Tuning a nanobody against a DUF3892 protein

The target, a DUF3892 domain-containing protein from Acidobacteriota: MNHALLIDCVSKDDRLNPYERIQRIGGPNIPDVPAPDASRLMAGLRRRALAVSERPRWSLPLGEAIQGMLDGEWTFYIYFGAHQEIVNVEVAQSPSGCLYLKTEIDRDTPDELLFLPECR

The starting nanobody: QVQLQESGGGLVQAGGSLRLSCAASGGTFILIVMAWFRQAPGKAREFAAGIDYPGVIIDYEDSVKGRFTISRDNAKNTMYLQMNSLKPEDTAVYYCAAVGPGSRVRISNSKSYSYWGKGTQVTVSS

The two are predicted to dock like this:
Amino acid sequence: MNHALLIDCVSKDDRLNPYERIQRIGGPNIPDVPAPDASRLMAGLRRRALAVSERPRWSLPLGEAIQGMLDGEWTFYIYFGAHQEIVNVEVAQSPSGCLYLKTEIDRDTPDELLFLPECR
Amino acid sequence: QVQLQESGGGLVQAGGSLRLSCAASGGTFILIVMAWFRQAPGKAREFAAGIDYPGVIIDYEDSVKGRFTISRDNAKNTMYLQMNSLKPEDTAVYYCAAVGPGSRVRISNSKSYSYWGKGTQVTVSS
């Protein structure tokens, strides 16, 4: 089953290229669903549902987020609060040929993702 | 095919409480948003409350804020509406609505929703 995950934060670096500034994405845990970062890190170490359910948030490097989308492991969305609207996230290709994420309401550069708060 | 089944409606005195349930079945994908709409006799269907899959994005129509609480149990594919301090103006047929991933969703807009239940009657007597 594909999980639909809310992105509510990003981690950005200082580079000028908007296609490449986002390094990580993050969002809230879903009750009773393993967080995407937990399945790779916590396998064999922690198996109690309480420990998984207590984690406040998930976070992924952009490359792993994209690969999971291409592999059908998950999809992402954001909340565009100005219009009380759920908006989908897509994999796109930059002019240099690199894969990146944008929302369906972005014309090209990932402006709505770049606007999100820094993950902490 | 996704099917939605409401339950929990009935007759209650003003000031009372009811809890509505909406069980989803038959789909192979996550219902990214679920919502309650209501329709009073002779009136248009109106948004009451909506909730996304993680339960982080929650929205209420102003007249029900503070009295109604929406929640969902994703393990059971079931959404709930706890209705407290009920008023005669809350009398309506309450509809469960839902939508899967891949659609843009304005949470209070009935046109965003692909799946609808048959409705459950709530009647609040004075």
């Amino acid at each position: 089953m594909n999980h639909a995950l809310l992105i509510d934060c990003v981690s950005k670096d200082d580079r000028l290229n908007p296609y490449e500034r986002i390094q990580r994405i993050g969002g809230p845990n879903i009750p009773d669903v393993p967080a995407p970062d937990a399945s790779r890190l916590m396998a064999g170490l922690r198996r109690r549902a309480l420990a998984v359910s207590e984690r406040p948030r998930w976070s992924l490097p952009l490359g792993e987020a994209i690969q999971g989308m291409l592999d059908g492991e998950w999809t992402f969305y954001i909340y565009f609060g100005a219009h009380q609207e759920i908006v989908n996230v897509e994999v796109a290709q930059s002019p240099s040929g690199c894969l990146y994420l944008k929302t369906e309401i972005d014309r090209d550069t990932p402006d709505e993702l770049l606007f999100l708060p820094e993950c902490r | 095919q996704v099917q939605l089944q409401e339950s929990g409606g009935g007759l209650v005195q003003a000031g009372g409480s009811l809890r509505l349930s909406c069980a989803a079945s038959g789909g192979t994908f996550i219902l990214i948003v679920m919502a309650w709409f209501r329709q009073a006799p002779g009136k248009a269907r109106e948004f009451a409350a909506g909730i996304d899959y993680p339960g982080v994005i929650i929205d209420y129509e102003d007249s029900v804020k503070g009295r109604f609480t929406i929640s969902r149990d994703n393990a059971k594919n079931t959404m709930y509406l706890q209705m407290n301090s009920l008023k005669p103006e809350d009398t309506a047929v309450y509809y469960c609505a839902a939508v899967g991933p891949g659609s843009r969703v304005r949470i209070s807009n009935s046109k965003s929703y692909s799946y609808w239940g048959k409705g459950t009657q709530v009647t609040v007597s004075s």

The site is built mostly from strands. The nanobody's CDR1 and CDR2 loops cover a patch formed by target H3, A4, L6, Y77 and Y79 and the loop around target P28. CDR3 makes backbone hydrogen bonds along the target strand from Q84 to N88, with two arginines reaching its acidic E85. Residues are numbered sequentially along each chain, not by an antibody scheme. All structures and outcomes here come from computer prediction, not from measurement.

1. What does Y53->H + S103->K do to the starting nanobody? Predicted binding is improved, and both substitutions are carried forward. In CDR2, histidine rests against target I30 as the tyrosine did. In CDR3, the serine only grazed target I86 and N88, whereas K103 hydrogen-bonds to N88 through its backbone. That bond may account for the gain, though neither substitution is tested alone.

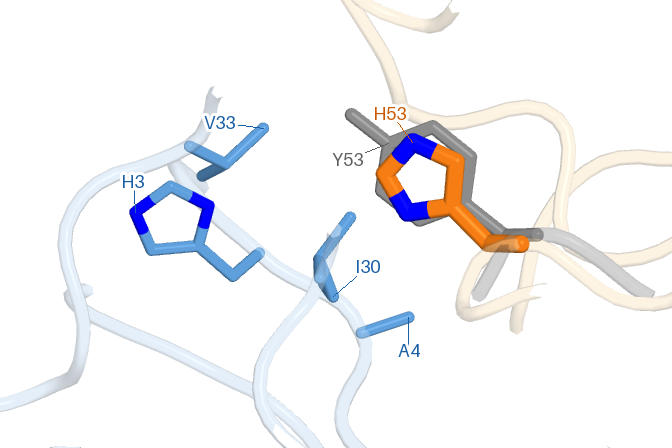
Y53->H, with the old side chain in gray, the new one in orange, and target H3, A4, I30 and V33 in blue. Each close-up shows one of several predicted models, with close polar atoms joined by dashes; only those that persist from model to model count as bonds in the text.

2. How does P54->R + R104->P fare? It greatly reduces predicted binding. In the best design so far, P54 of CDR2 lies against target P28 and I30, while R104 of CDR3 forms a salt bridge with target E85 and touches E104. The new design cannot be placed reliably on the target. Proline at 104 removes both a positive charge and a backbone NH, a plausible cost beside an acidic strand, but the bulky R54 could also contribute.

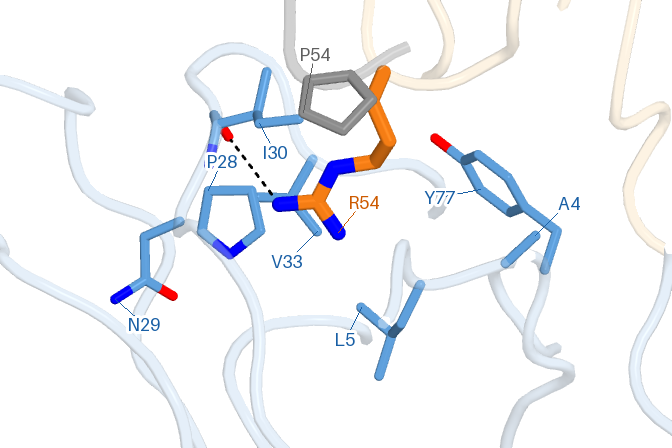
P54->R beside target P28, N29, I30 and Y77.

3. Does V56->T in CDR2 make a difference? Yes, predicted binding is reduced. Threonine has nearly the shape of valine and still meets target L6 and P28, although binder P54 loses touch with target I30. Trading a methyl for a hydroxyl probably makes a poorer match for these two nonpolar partners.

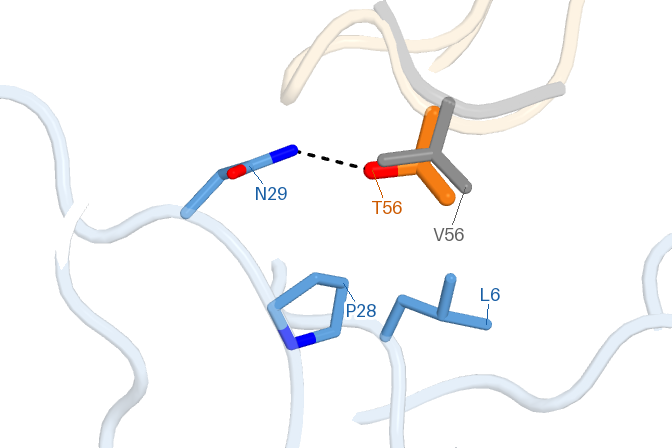
V56->T next to target L6, P28 and N29.

4. What comes of I57->T + I107->S? Predicted binding is sharply reduced, and no dependable complex emerges. I57 of CDR2 had sat against target L6 and Y79, and I107 of CDR3 had paired its backbone with that of target Q84. Both become smaller and polar, so lost hydrophobic surface is a reasonable guess, at either position or both.

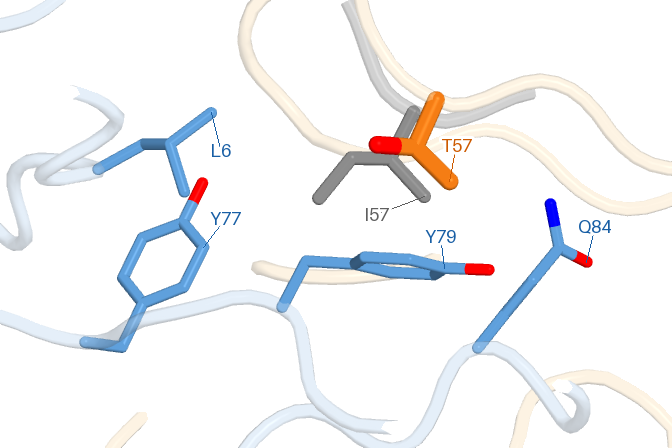
I57->T with target L6, Y77, Y79 and Q84.

5. And D52->P + I57->L, both in CDR2? The result is a large reduction in predicted binding, with the nanobody's position left uncertain. Proline cannot supply the aspartate's hydrogen bond to target Y77, and it restricts the backbone. Leucine is as nonpolar as isoleucine but branches differently, which may spoil the fit against target L6 and Y79. The two effects cannot be separated.

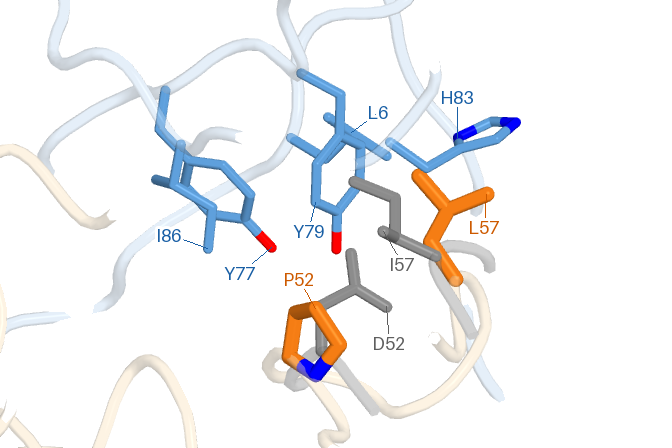
D52->P and I57->L among target L6, Y77, Y79 and I86.

6. What happens with I107->S + S108->H in CDR3? Predicted binding is strongly reduced. S107 keeps the backbone pairing with target Q84 and adds a hydrogen bond to its backbone, while H108 leans on Q84, which the old serine hardly reached. Binder R106 also gains a salt bridge to target E85. These gains do not explain the result, but I107->S is shared with design 4, which casts suspicion on losing the isoleucine.

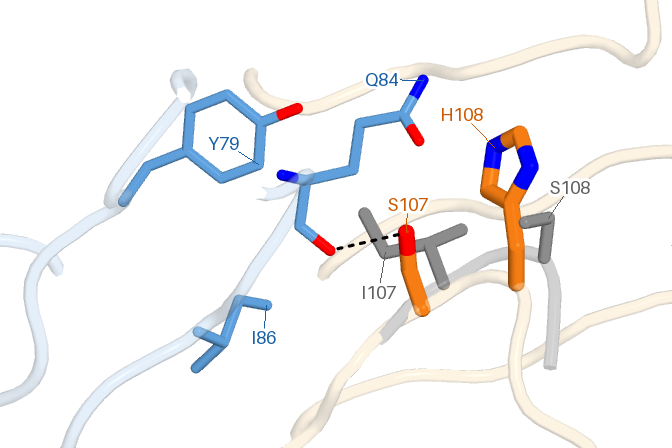
I107->S and S108->H near target Y79, Q84 and I86.

7. What about H53->Y + R104->N, which restores the original tyrosine? This pair reduces predicted binding by a wide margin. Y53 adds contacts with target P31 and D32. N104 touches target V87 and bonds to the backbone of N88, but gives up the arginine's salt bridge to target E85 and its contact with E104. Binder G102 also loses its bond to target N88, and binder I57 leaves target L6. The missing positive charge is a likely factor, although the reversion may undo some of the first design's gain.

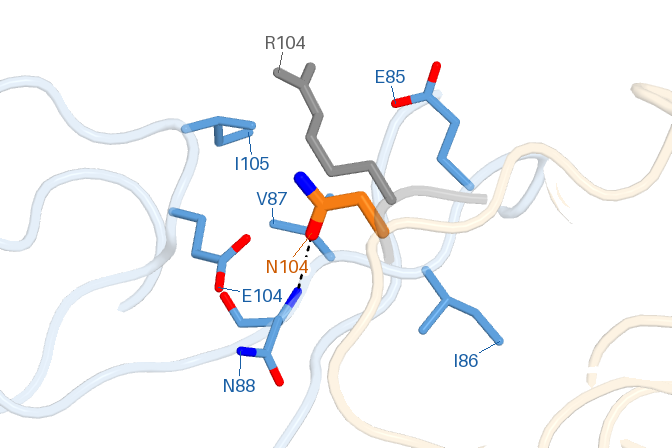
R104->N with target E85, V87, N88 and E104.

8. What does P54->Q do on its own? It improves predicted binding and becomes part of the best design so far. Proline simply rested on target P28 and I30. Glutamine bonds to the backbone of target A4 with its side chain, and to target N29 and Y77 with its own backbone. Nearby, binder H53 shifts from target I30 to A4, and binder D52 settles against target Y77. This spot appears to reward hydrogen-bond donors, which proline lacks entirely.

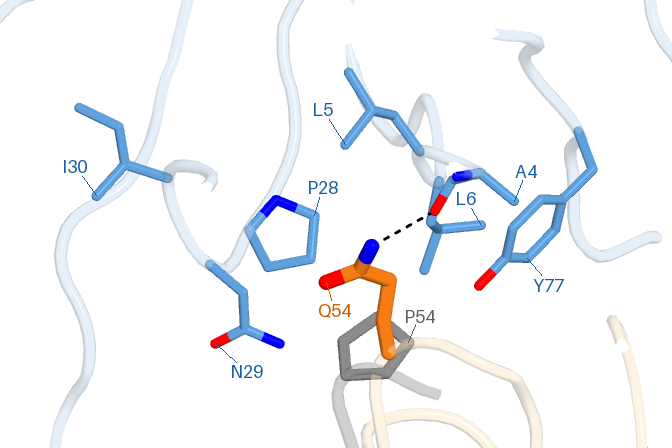
P54->Q surrounded by target A4, P28, N29, I30 and Y77.

9. How does the interface respond to I32->L + V105->I? Predicted binding is much reduced. In CDR1, I32 lay against target Y77, but leucine finds no lasting partner. In CDR3, I105 keeps the backbone bond to target I86 and adds packing against it. Meanwhile binder Q54 trades its bonds to target A4 and N29 for contacts with L5 and L6. The lost contact at 32 and the rearranged CDR2 look like the likelier causes.

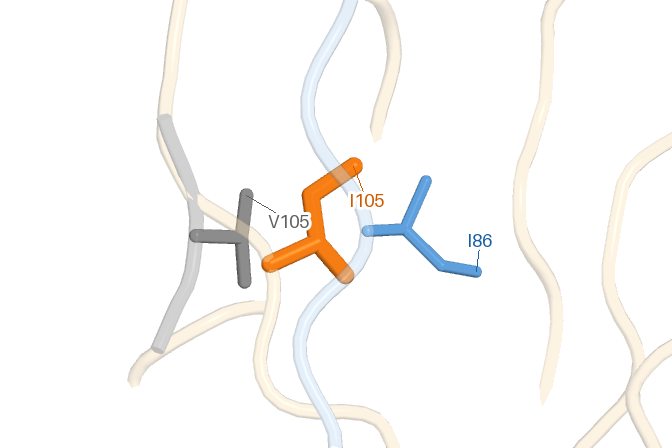
V105->I against target I86.

10. What is the effect of I30->Y in CDR1? A large reduction in predicted binding follows. Tyrosine keeps the isoleucine's contacts with target N2 and H3 and extends to A4. Binder Q54, which also uses target A4, picks up new packing but loses its backbone bond to target N29. The larger side chain may be unsettling the neighboring CDR2 loop.

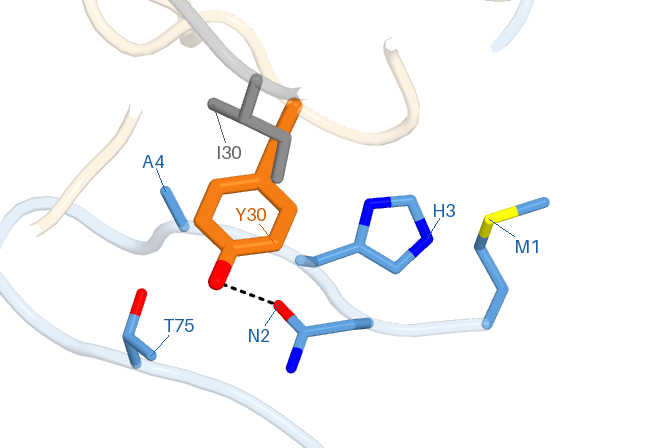
Binder I30->Y beside target M1, N2, H3 and A4.

11. Where does D59->S + V105->N lead? To heavily reduced predicted binding. S59 in CDR2 hydrogen-bonds to target Q84, which the aspartate only brushes in the best design so far, and N105 retains the backbone bond to target I86. The visible loss is again the bond from binder Q54 to target N29. A polar asparagine may be a poor neighbor for I86, but the contacts do not settle which substitution matters.

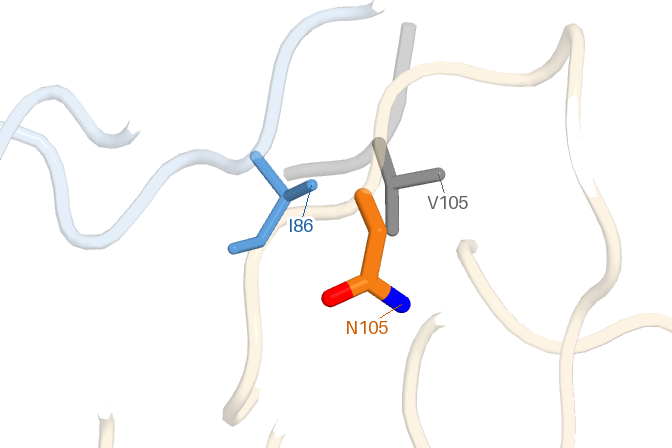
V105->N next to target I86.

12. How does H53->F + R106->D turn out? Predicted binding is reduced. F53 spreads over target H3, A4 and Y77, where histidine met only A4, and binder Q54 swaps its bond to target N29 for one to the backbone of target I30. In CDR3, the salt bridge from R106 to target E85 gives way to two negative charges close together. That repulsion plausibly outweighs anything the phenyl ring adds.

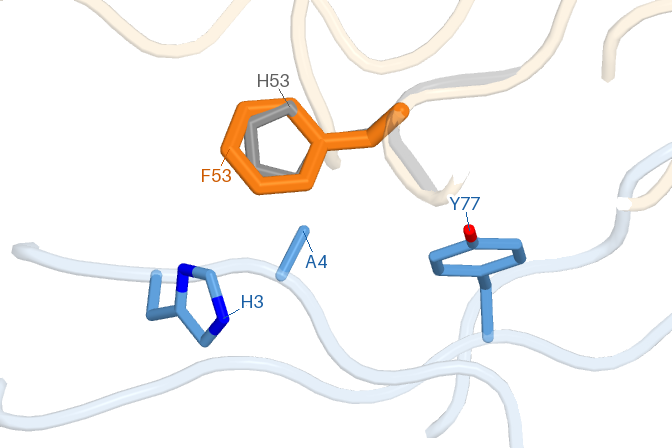
H53->F with target H3, A4 and Y77, the old binder superimposed on the new pose.

13. What follows from I57->V + V105->E? Predicted binding is severely reduced, with no trustworthy arrangement of the two proteins. Valine shortens a side chain that had reached target L6, Y79 and I86. Glutamate puts a negative charge where the binder pairs with nonpolar target I86, next to acidic E85. Either could hurt, though all three designs that replace I57 have lost a well-defined complex, each with a second substitution present.

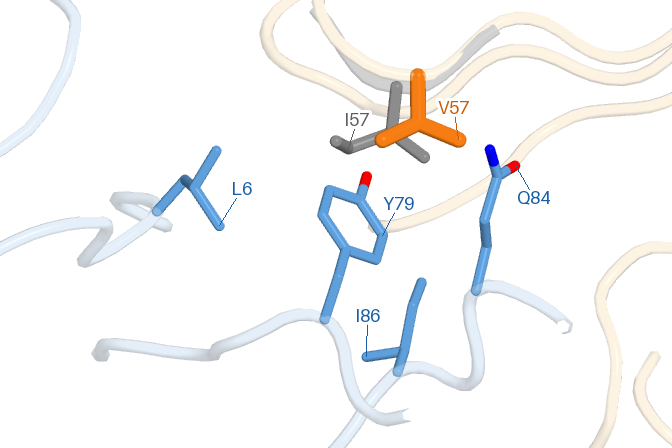
I57->V among target L6, Y79, Q84 and I86.

14. What if CDR1 takes a polar side chain, with I30->N? Predicted binding is reduced. The isoleucine lay against target N2 and H3, while asparagine bonds to the backbones of target N2 and A4 and touches H3 and A4. The added bonds may not repay the cost of stripping water from an amide.

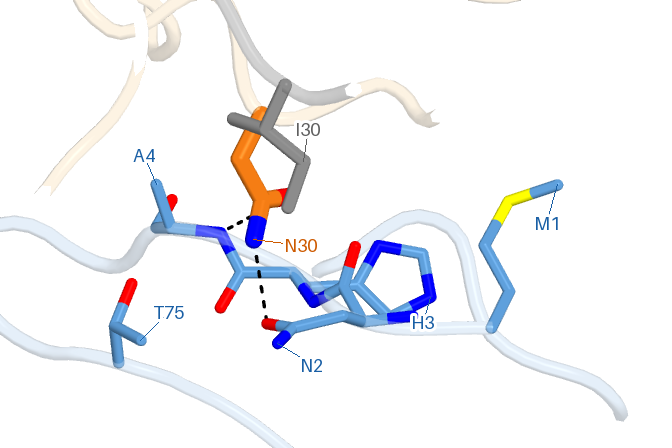
Binder I30->N near target N2, H3, A4 and T75.

15. And a nonpolar ring at the same position, with I30->F? This also reduces predicted binding, though less than tyrosine does. Phenylalanine touches target N2 and H3 just as isoleucine does, so the contacts offer no explanation. Taken together, the three replacements suggest a preference for a compact aliphatic side chain here.

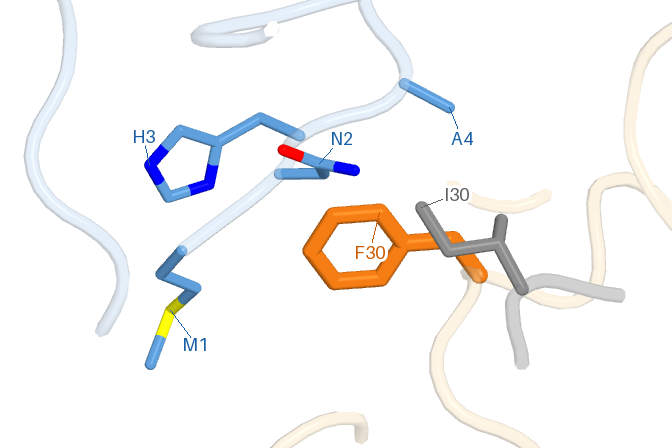
Binder I30->F alongside target M1, N2, H3 and A4.

16. What does G102->S + V105->I do in CDR3? Predicted binding is improved, and both substitutions are kept. The glycine's backbone already bonded to target N88, and S102 now pairs with it backbone to backbone. I105 keeps the valine's bond to target I86 and also presses against that residue. Binder K103 gains contact with target E104 and I105, and binder H53 bonds to the backbone of target A4, while binder V33 and R104 let go of target I86 and E104, respectively. A closer fit along the strand may be the reason, with neither substitution isolated. Since design 9 also has V105->I, its reduction now points more toward I32->L.

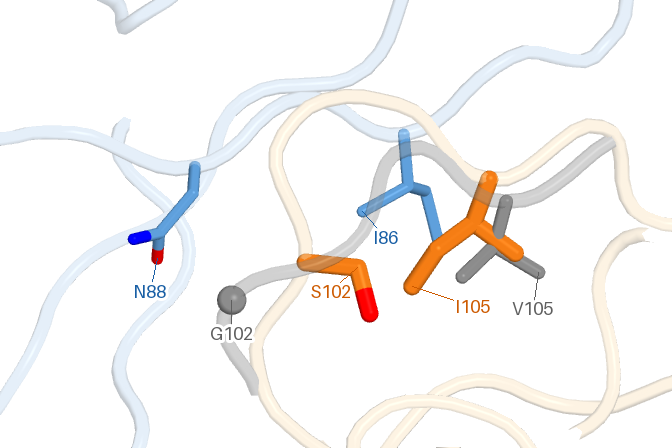
G102->S and V105->I along target I86 and N88.

17. What is the result of H53->T + D59->E in CDR2? Predicted binding is essentially unchanged, and the pair is not adopted. T53 still touches target Y77 but loses the histidine's packing and hydrogen bond with target A4, and binder Q54 drops its bond to Y77. The longer E59 keeps the bond to target Q84, rests against it and adds a bond to target Y79. Gains and losses may cancel, or both substitutions may matter little.

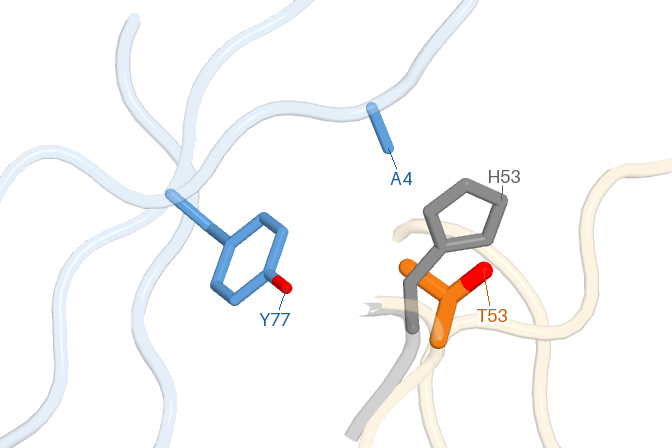
H53->T beside target A4 and Y77.

The best design overall is design 16, which carries Y53->H + P54->Q + G102->S + S103->K + V105->I. Its predicted binding is greatly improved over the start, and its interface is modelled with confidence.

Its sequence: QVQLQESGGGLVQAGGSLRLSCAASGGTFILIVMAWFRQAPGKAREFAAGIDHQGVIIDYEDSVKGRFTISRDNAKNTMYLQMNSLKPEDTAVYYCAAVGPSKRIRISNSKSYSYWGKGTQVTVSS

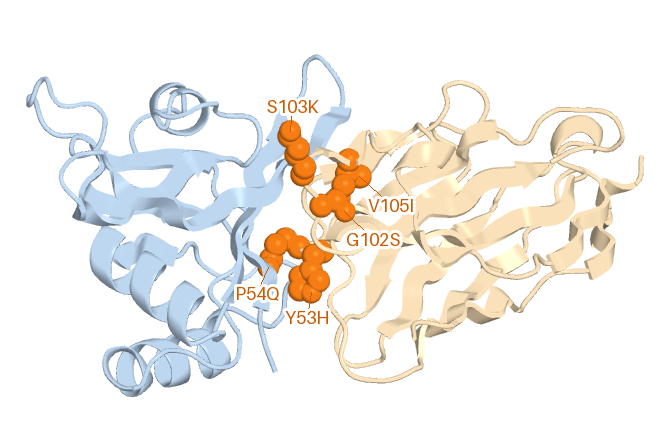
The whole final complex, with the target in pale blue, the binder in pale orange and the side chains that differ from the start as orange spheres.

So what does this target want? Along its strand from Q84 to N88, the predictions favor a CDR3 that pairs backbone to backbone through binder positions 102, 103, 105 and 107. The preferred side chains are serine and lysine at 102 and 103, isoleucines at 105 and 107 against target I86, and arginines at 104 and 106 facing target E85.

On the neighboring patch, they favor branched nonpolar side chains: binder I30 at the target's N-terminus, I32 on target Y77, and V56 and I57 around target L6. Polar contacts complete the surface, with binder D52 bonding to target Y77 and binder Q54, the one gain traced to a single substitution, bonding to target A4, N29 and Y77. Binder positions 53 and 59 appear more forgiving.

The predictions argue against rings or asparagine at binder position 30 and threonine at 56. Less directly, because the evidence comes from paired substitutions, they argue against reshaping binder I32 or I57, placing proline at 52, making 105 or 107 polar, and removing the positive charge at 104 or 106. Extra contacts alone are a poor guide, since several designs add hydrogen bonds and still have reduced predicted binding.